Q: What surface of the target, the Gp37 protein from Pseudomonadota, does this 69-residue minibinder cover?

The target sequence is: MASTVEILDAVLQRLQLKLPQLASEYFPESPKNYRLNHPTGALLLSYISSQFDETIDTHFIAQPRTIKLSITVVVRQLNGRGGVIEVLDLARRAVVGFKPPDCKKIRAVSEKFLGQNADLWQYALDISTSGILVEDEEVGTEHPLTVVNYEEAP

The starting design is: NLSDDERLQARQVLIFLAITGAASDELFDEIEESPGKYEIAFKAFEESRSSGGGTPEEIVEIIEELLKQ

Here is the predicted structure of the unmutated complex.
């Protein structure tokens, strides 16, 4: 099963491959220290949430999972045609239909305007994919009842 | 309380203030220490958007007013 980090890494690499003219990176942990050093702009990838449904199987934990991600688009104003709207179109085309590891094809959820000033435009592109969360196999236990009979941590 | 989407939007606002240079380091420190930092950022963005302006400077002014409360 691909981890959430592996899924995010795949989406980030897809953006870097398809839009090399932009700085594609993870959304910064500290907004205060973020600087847009790239001359054109950035795509900032965030994990929003996952929704987990009831297990498919009564003998085994296998839960449908819906994964929500966001791409924050920050672009310096460009001359002529093209600018944040074209970048937004290109970003959407880069990820819609892409399959992250152990996931279904990405679909678009929403696009929204976040702000502008004289030099910068900011939008969010929200996307979704899905997969199956499967319990890990027990490894290295010599007493299976110990694992089965104990409650898991909350 | 903010939804996961609203929390992300609040963080997006803070990024916007950082890259435009509208908020000082001192203001960011005050926001980060506030118990309601994401609510403050989200509320300031919504108020600035409702007025039709939404400039980084307007957002900062609203944040400063909210922090006085």
């Amino acid at each position: 099963m691909a981890s959430t980090v592996e899924i995010l890494d795949a989406v980030l690499q897809r953006l870097q491959l398809k839009l090399p003219q932009l700085a594609s990176e993870y959304f910064p942990e500290s907004p205060k220290n973020y600087r847009l050093n790239h001359p054109t702009g950035a795509l900032l990838l965030s994990y929003i949430s996952s929704q987990f449904d009831e297990t498919i199987d009564t003998h085994f934990i296998a839960q449908p999972r819906t994964i929500k991600l966001s791409i924050t688009v920050v672009v310096r104003q460009l001359n002529g045609r093209g600018g944040v709207i074209e970048v937004l179109d290109l970003a959407r085309r880069a990820v819609v239909g892409f399959k992250p590891p152990d996931c279904k094809k990405i679909r678009a959820v929403s696009e929204k305007f976040l702000g502008q000033n004289a030099d910068l435009w900011q939008y969010a592109l929200d996307i979704s994919t899905s997969g199956i969360l499967v319990e890990d196999e027990e490894v290295g236990t010599e007493h299976p009842l110990t694992v089965v009979n104990y409650e898991e941590a909350p | 309380n903010l939804s996961d989407d609203e929390r992300l939007q609040a963080r997006q606002v803070l990024i916007f203030l950082a890259i435009t240079g509208a908020a000082s380091d001192e203001l960011f420190d005050e926001i980060e220490e506030s118990p309601g930092k994401y609510e403050i950022a989200f509320k300031a963005f919504e108020e600035s958007r409702s007025s039709g302006g939404g400039t980084p400077e307007e957002i900062v002014e609203i944040i400063e007013e909210l922090l006085k409360q």

A: It covers the face of a sheet, including target T72, V74, L114 and Q122, and a neighbouring stretch of loop and short helix from F27 to Y34. The binder's first helix lies across both, while its second sits beside target K32. All structures and outcomes here come from computation, with none measured in the laboratory.

Q: What does I15L do in the binder's first helix?

A: Predicted binding is stronger, and this design becomes the running best. Leucine keeps isoleucine's contacts with target F27, P28, P31 and Y34 and also reaches L44. Binder R11 gains a hydrogen bond to the backbone of target E29. Branching farther from the backbone probably lets leucine fill this hydrophobic patch better.

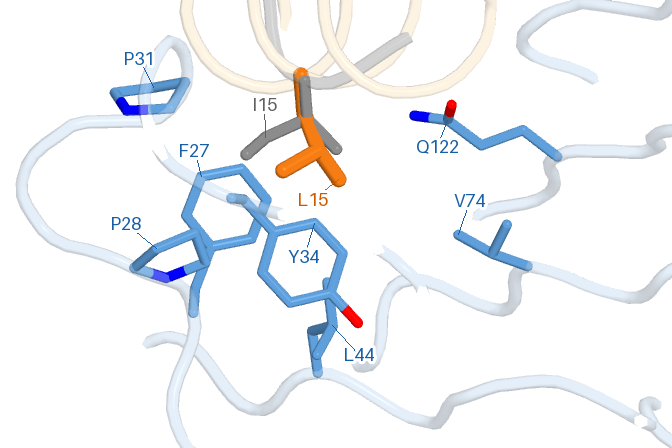
I15L beside target F27, P28, P31, Y34 and L44, with the old side chain gray, the new one orange and target residues blue. These views use one predicted model apiece and draw its polar contacts as dashes; some don't hold up in repeat predictions, and the text doesn't count them.

Q: How does Q12A fare, in the same helix?

A: The modelled interface deteriorates sharply. Glutamine packs against target F27 and L114 and hydrogen-bonds to T72. Alanine retains L114 and a backbone hydrogen bond to target Q122, but loses F27 and T72. The binder shifts, and its D5 trades a salt bridge with target K68 for one with K112. The glutamine side chain seems to hold the helix in register.

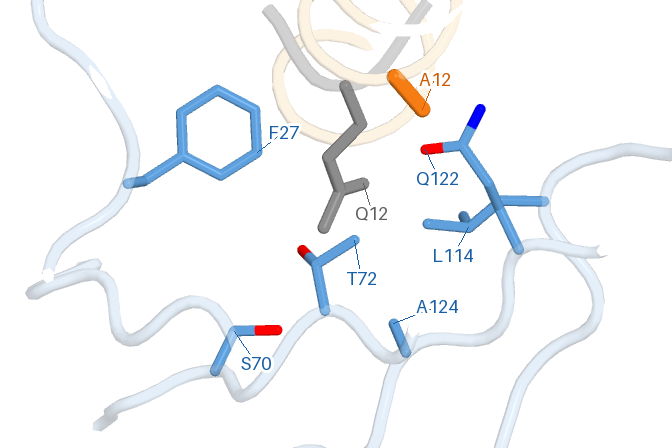
Q12A near target F27, T72, L114 and Q122.

Q: What about I19Y+F28D?

A: Predicted binding is far weaker, with no reliable placement of the binder. In the running best, I19 rests against target Y34, V74 and L120, and binder F28, in the second helix, against target K32. Tyrosine may crowd the first site, or aspartate may remove useful packing at the second; the pair cannot tell us which.

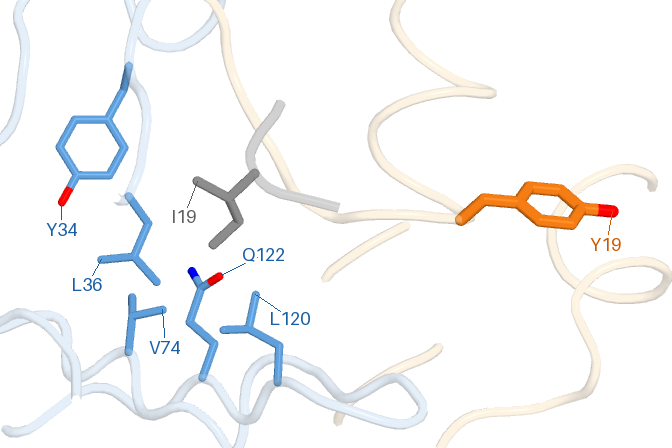
I19Y laid onto the earlier design's pose, near target Y34, V74 and L120.

Q: And L14Q+L15R, side by side in the first helix?

A: They are expected to hurt badly, and no trustworthy bound arrangement emerges. Binder L14 normally touches target P31, while L15 fills the patch around target F27 and Y34. Burying arginine's charge there is a plausible cause, though the glutamine may contribute.

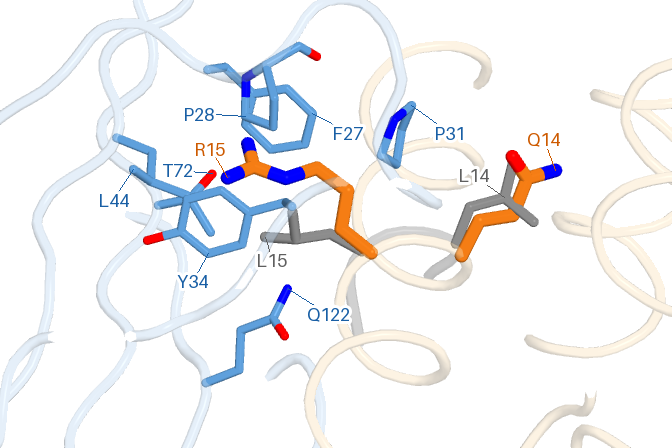
L14Q+L15R laid onto the earlier design's pose, near target F27, P28, P31 and Y34.

Q: What happens with F16T?

A: This change is predicted to be very harmful. The phenylalanine lies over target G115, Q116 and Q122. Threonine hydrogen-bonds to Q122 but gives up that packing, and binder Q12 loses its backbone bond to Q122 while binder I19 leaves target V74. A small polar group apparently cannot replace a broad ring over the flat surface a glycine offers.

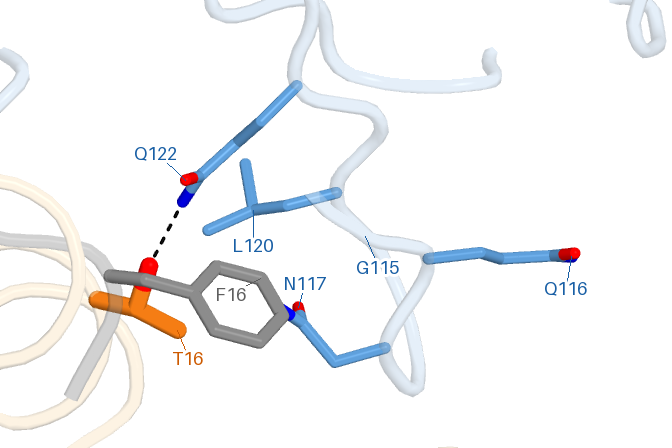
F16T beside target G115, Q116 and Q122.

Q: How does Q12N compare with the running best?

A: Predicted binding is weaker. Asparagine keeps the packing on target F27 and L114 and the hydrogen bonds with T72 and Q122, so the contacts do not explain the loss. Being one carbon shorter, it may reach the same partners with poorer geometry.

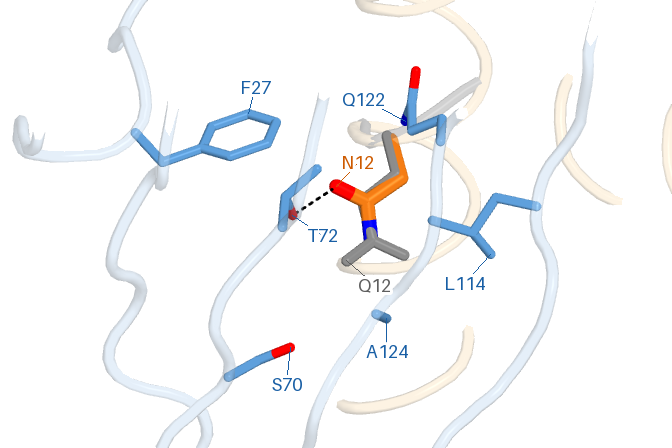
Q12N among target F27, T72, L114 and Q122.

Q: What does I19L do?

A: It is predicted to be harmless, with no clear gain, so I19 stays. Leucine keeps target Y34, V74 and L120 and adds R35 and L36, while binder L15 loses touch with target L44. The gains and the loss may offset each other.

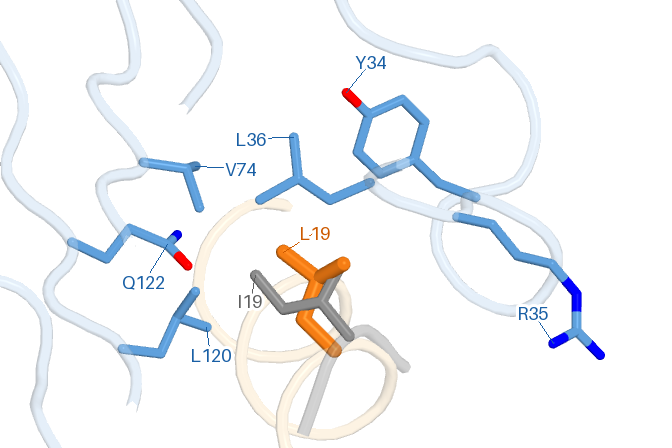
I19L among target Y34, R35, L36, V74 and L120.

Q: And Q9Y+Q12N?

A: The modelled interface deteriorates. Binder Q9, in the first helix, only grazes target K112 and L114; tyrosine packs against both and hydrogen-bonds to target D126. N12 keeps the glutamine's partners, but binder D4 and L8 lose target S49 and S46, respectively. Q12N is already unfavorable alone, so we learn only that tyrosine does not rescue it.

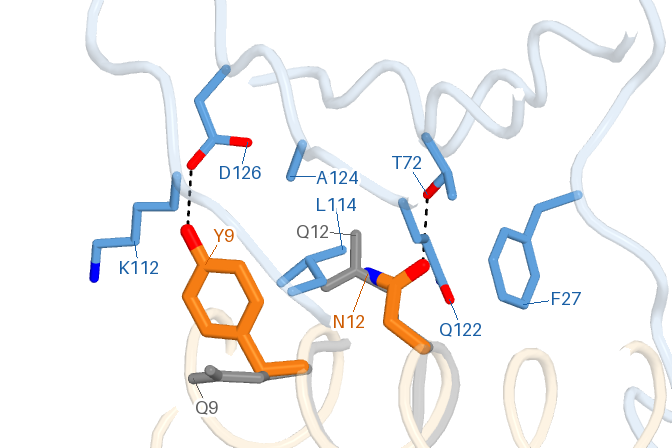
Q9Y+Q12N near target F27, T72, K112, L114 and D126.

Q: What comes of L14H?

A: Predicted binding is essentially unchanged, and the running best keeps its leucine. Histidine rests on target P31 just as leucine does, and binder E32 comes into contact with target K32. Position 14 seems peripheral enough to accept a more polar side chain.

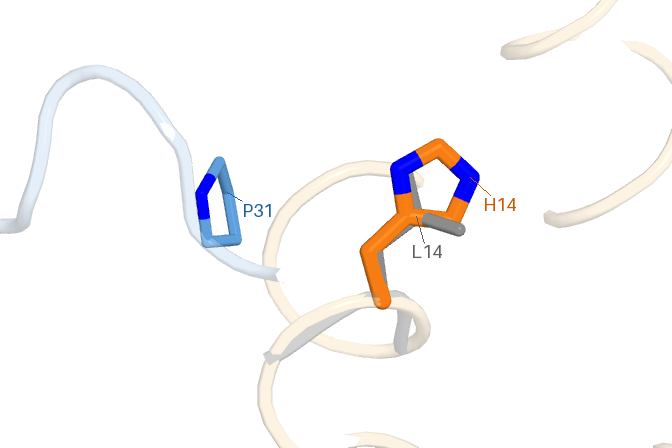
L14H beside target P31.

Q: How about G54L, in the loop before the binder's fourth helix?

A: The modelled interface improves, making this the new running best. Glycine has no lasting contact with the target. Leucine packs against target F113, and its backbone hydrogen-bonds to that of target Q116; binder F16 also gains target L120. A hydrophobic side chain and a less flexible backbone may together settle the loop against the strand.

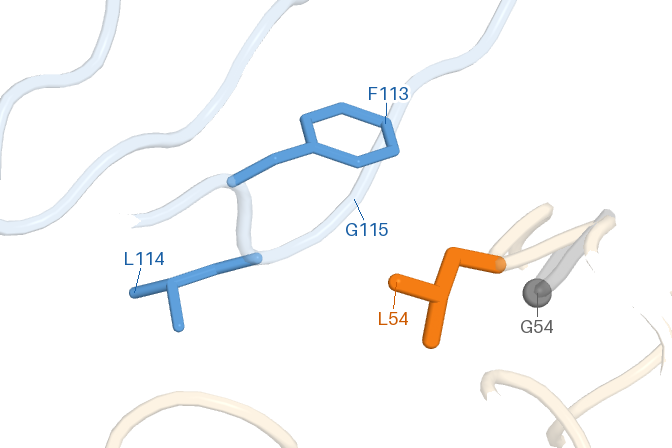
G54L beside target F113, L114 and G115.

Q: What is the effect of Q9I+E32D?

A: The pair is expected to help, and both changes join I15L and G54L in the running best. Isoleucine packs against target K112, which glutamine only brushes, presumably using the lysine's hydrocarbon stem. In the second helix, binder E32 has no persistent partner, whereas aspartate packs against target K32 and forms a salt bridge with it. Binder L14 and F16 lose target P31 and L120, respectively. Neither change appears alone, so the credit cannot be divided.

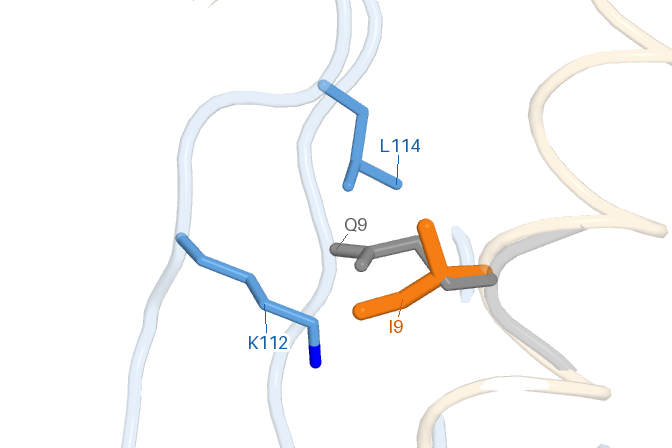
Q9I beside target K112 and L114.

Q: What do A18S+F28L do?

A: They leave predicted binding much weaker. Binder A18, in the first helix, and F28 both lie against target K32, as do their replacements. Serine adds hydrogen bonds to target R35 and the backbone of K32 and Y34. Farther along the helix, however, binder D5 loses its salt bridge to target K68, and binder L8 and I9 lose target S46 and K112. The helix may be reseated less favorably, through either change or both.

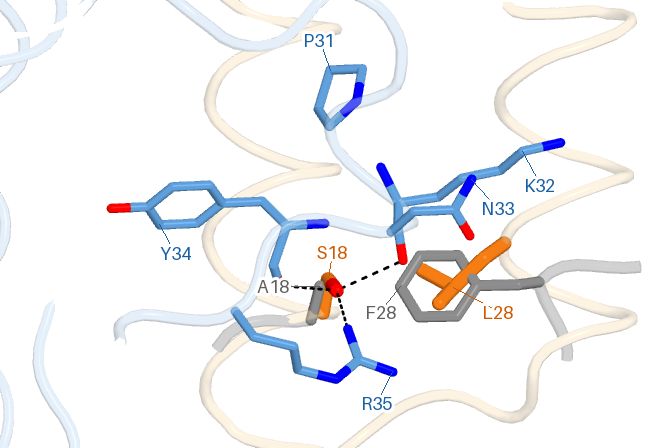
A18S+F28L near target K32, Y34 and R35.

Q: And Q12R+L54N?

A: Together they are predicted to be very harmful. Arginine keeps target F27, L114 and T72, adds a hydrogen bond to S70 and a salt bridge to D126, but loses the backbone bond to Q122. Asparagine at binder position 54 only skims the target, giving up leucine's packing on F113 and L114 and its backbone bond with Q116. Either loss could outweigh the new charge pair.

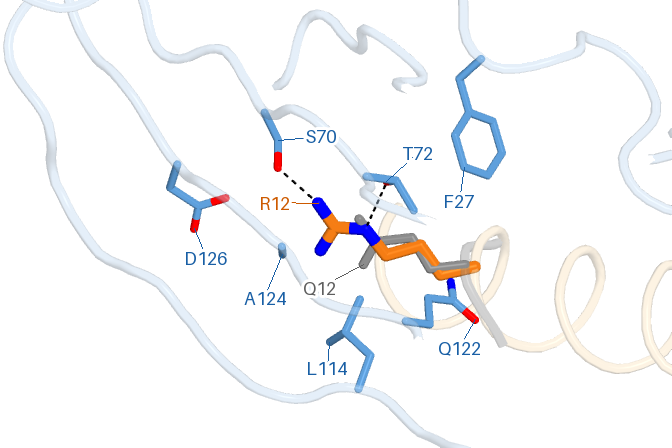
Q12R among target F27, S70, T72, Q122 and D126.

Q: What about D4P, near the start of the first helix?

A: The modelled interface deteriorates greatly. Aspartate touches target S49, and proline touches both I48 and S49. Yet binder L8, I9 and L54 lose target S46, K112 and F113, respectively, even as binder R49 picks up the latter two. Proline may alter the helix's first turn and so its seating on the sheet.

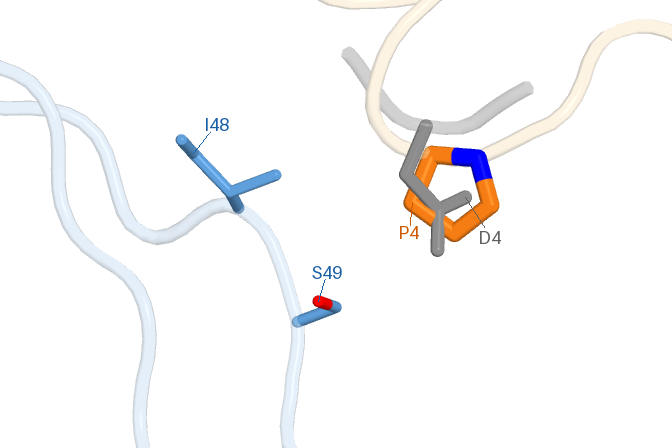
D4P beside target I48 and S49.

Q: How does S34D fare, in the loop after the binder's second helix?

A: Predicted binding is far weaker. Neither serine nor aspartate holds a contact with the target, but binder L54 loses its packing on target F113 and its backbone bond with Q116. The effect is presumably indirect, through the binder's own fold; the contacts do not reveal how.

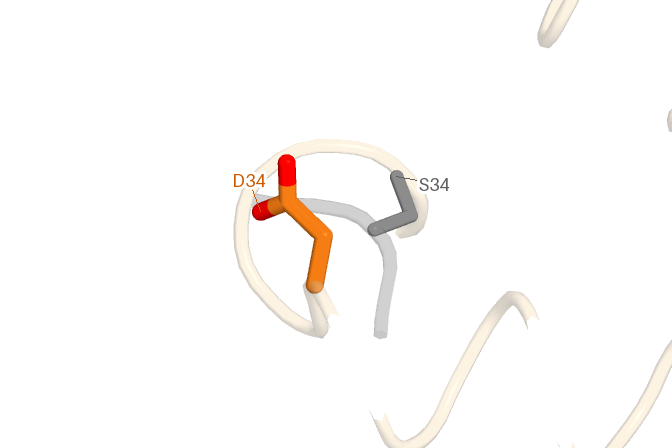
S34D, with no target residue close enough to be drawn.

Q: What happens with I19W?

A: It is expected to hurt severely, and the binder has no dependable position on the target. Isoleucine fits among target Y34, V74 and L120, and tryptophan is probably too bulky for that space. This agrees with leucine being tolerated and with the outcome of the design containing I19Y.

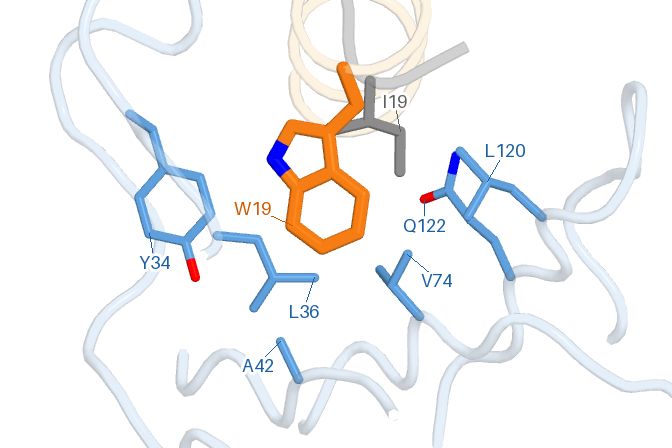
I19W laid onto the earlier design's pose, near target Y34, L36, V74 and L120.

Q: And D5E, in the first helix?

A: The modelled interface deteriorates markedly. Glutamate keeps the salt bridge to target K68, adds packing on I48, and no longer sits close to the like charge of target D126. Those contacts look favorable and leave the result unexplained.

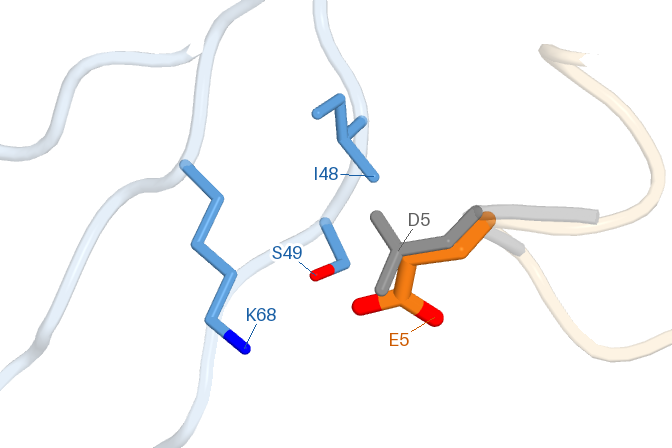
D5E near target I48, S49 and K68.

Q: Which design is best overall?

A: The one carrying Q9I+I15L+E32D+G54L, with a confidently modelled interface and much stronger predicted binding than the start.

Its sequence is: NLSDDERLIARQVLLFLAITGAASDELFDEIDESPGKYEIAFKAFEESRSSGGLTPEEIVEIIEELLKQ

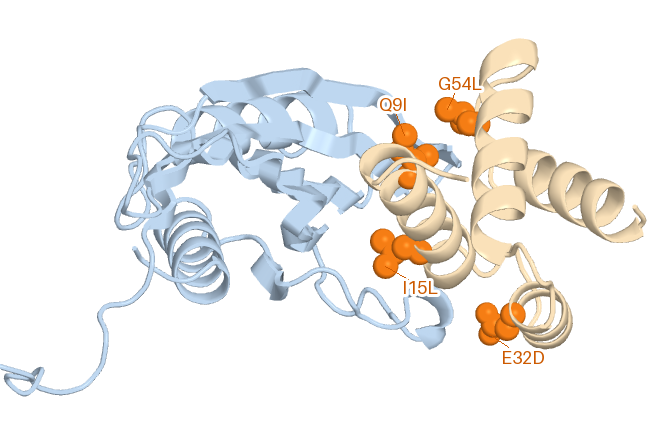
The whole final complex, with the target pale blue, the binder pale orange and side chains that differ from the start as orange spheres.

Q: What does this target want from a binder?

A: The predictions favor a helix with closely fitted side chains at binder positions 12, 15, 16 and 19. That means glutamine at 12 to reach target T72, leucine at 15 for the patch around target F27 and Y34, phenylalanine at 16 over target G115, and isoleucine or leucine at 19 against target V74 and L120. Around this core, they favor leucine at binder 54 beside target F113, aspartate at binder 5 opposite target K68, and, as a pair, isoleucine at binder 9 and aspartate at binder 32, each meeting a target lysine. Binder position 14 accepts leucine or histidine.

They argue against shortening binder residues 12 or 16, a bulky ring at 19, proline at 4, glutamate at 5 and aspartate at 34. Arginine at 12 or 15 and replacements for binder F28 are also suspect, though seen only alongside other changes. Extra hydrogen bonds and salt bridges are not expected to pay when they come at the cost of the existing packing.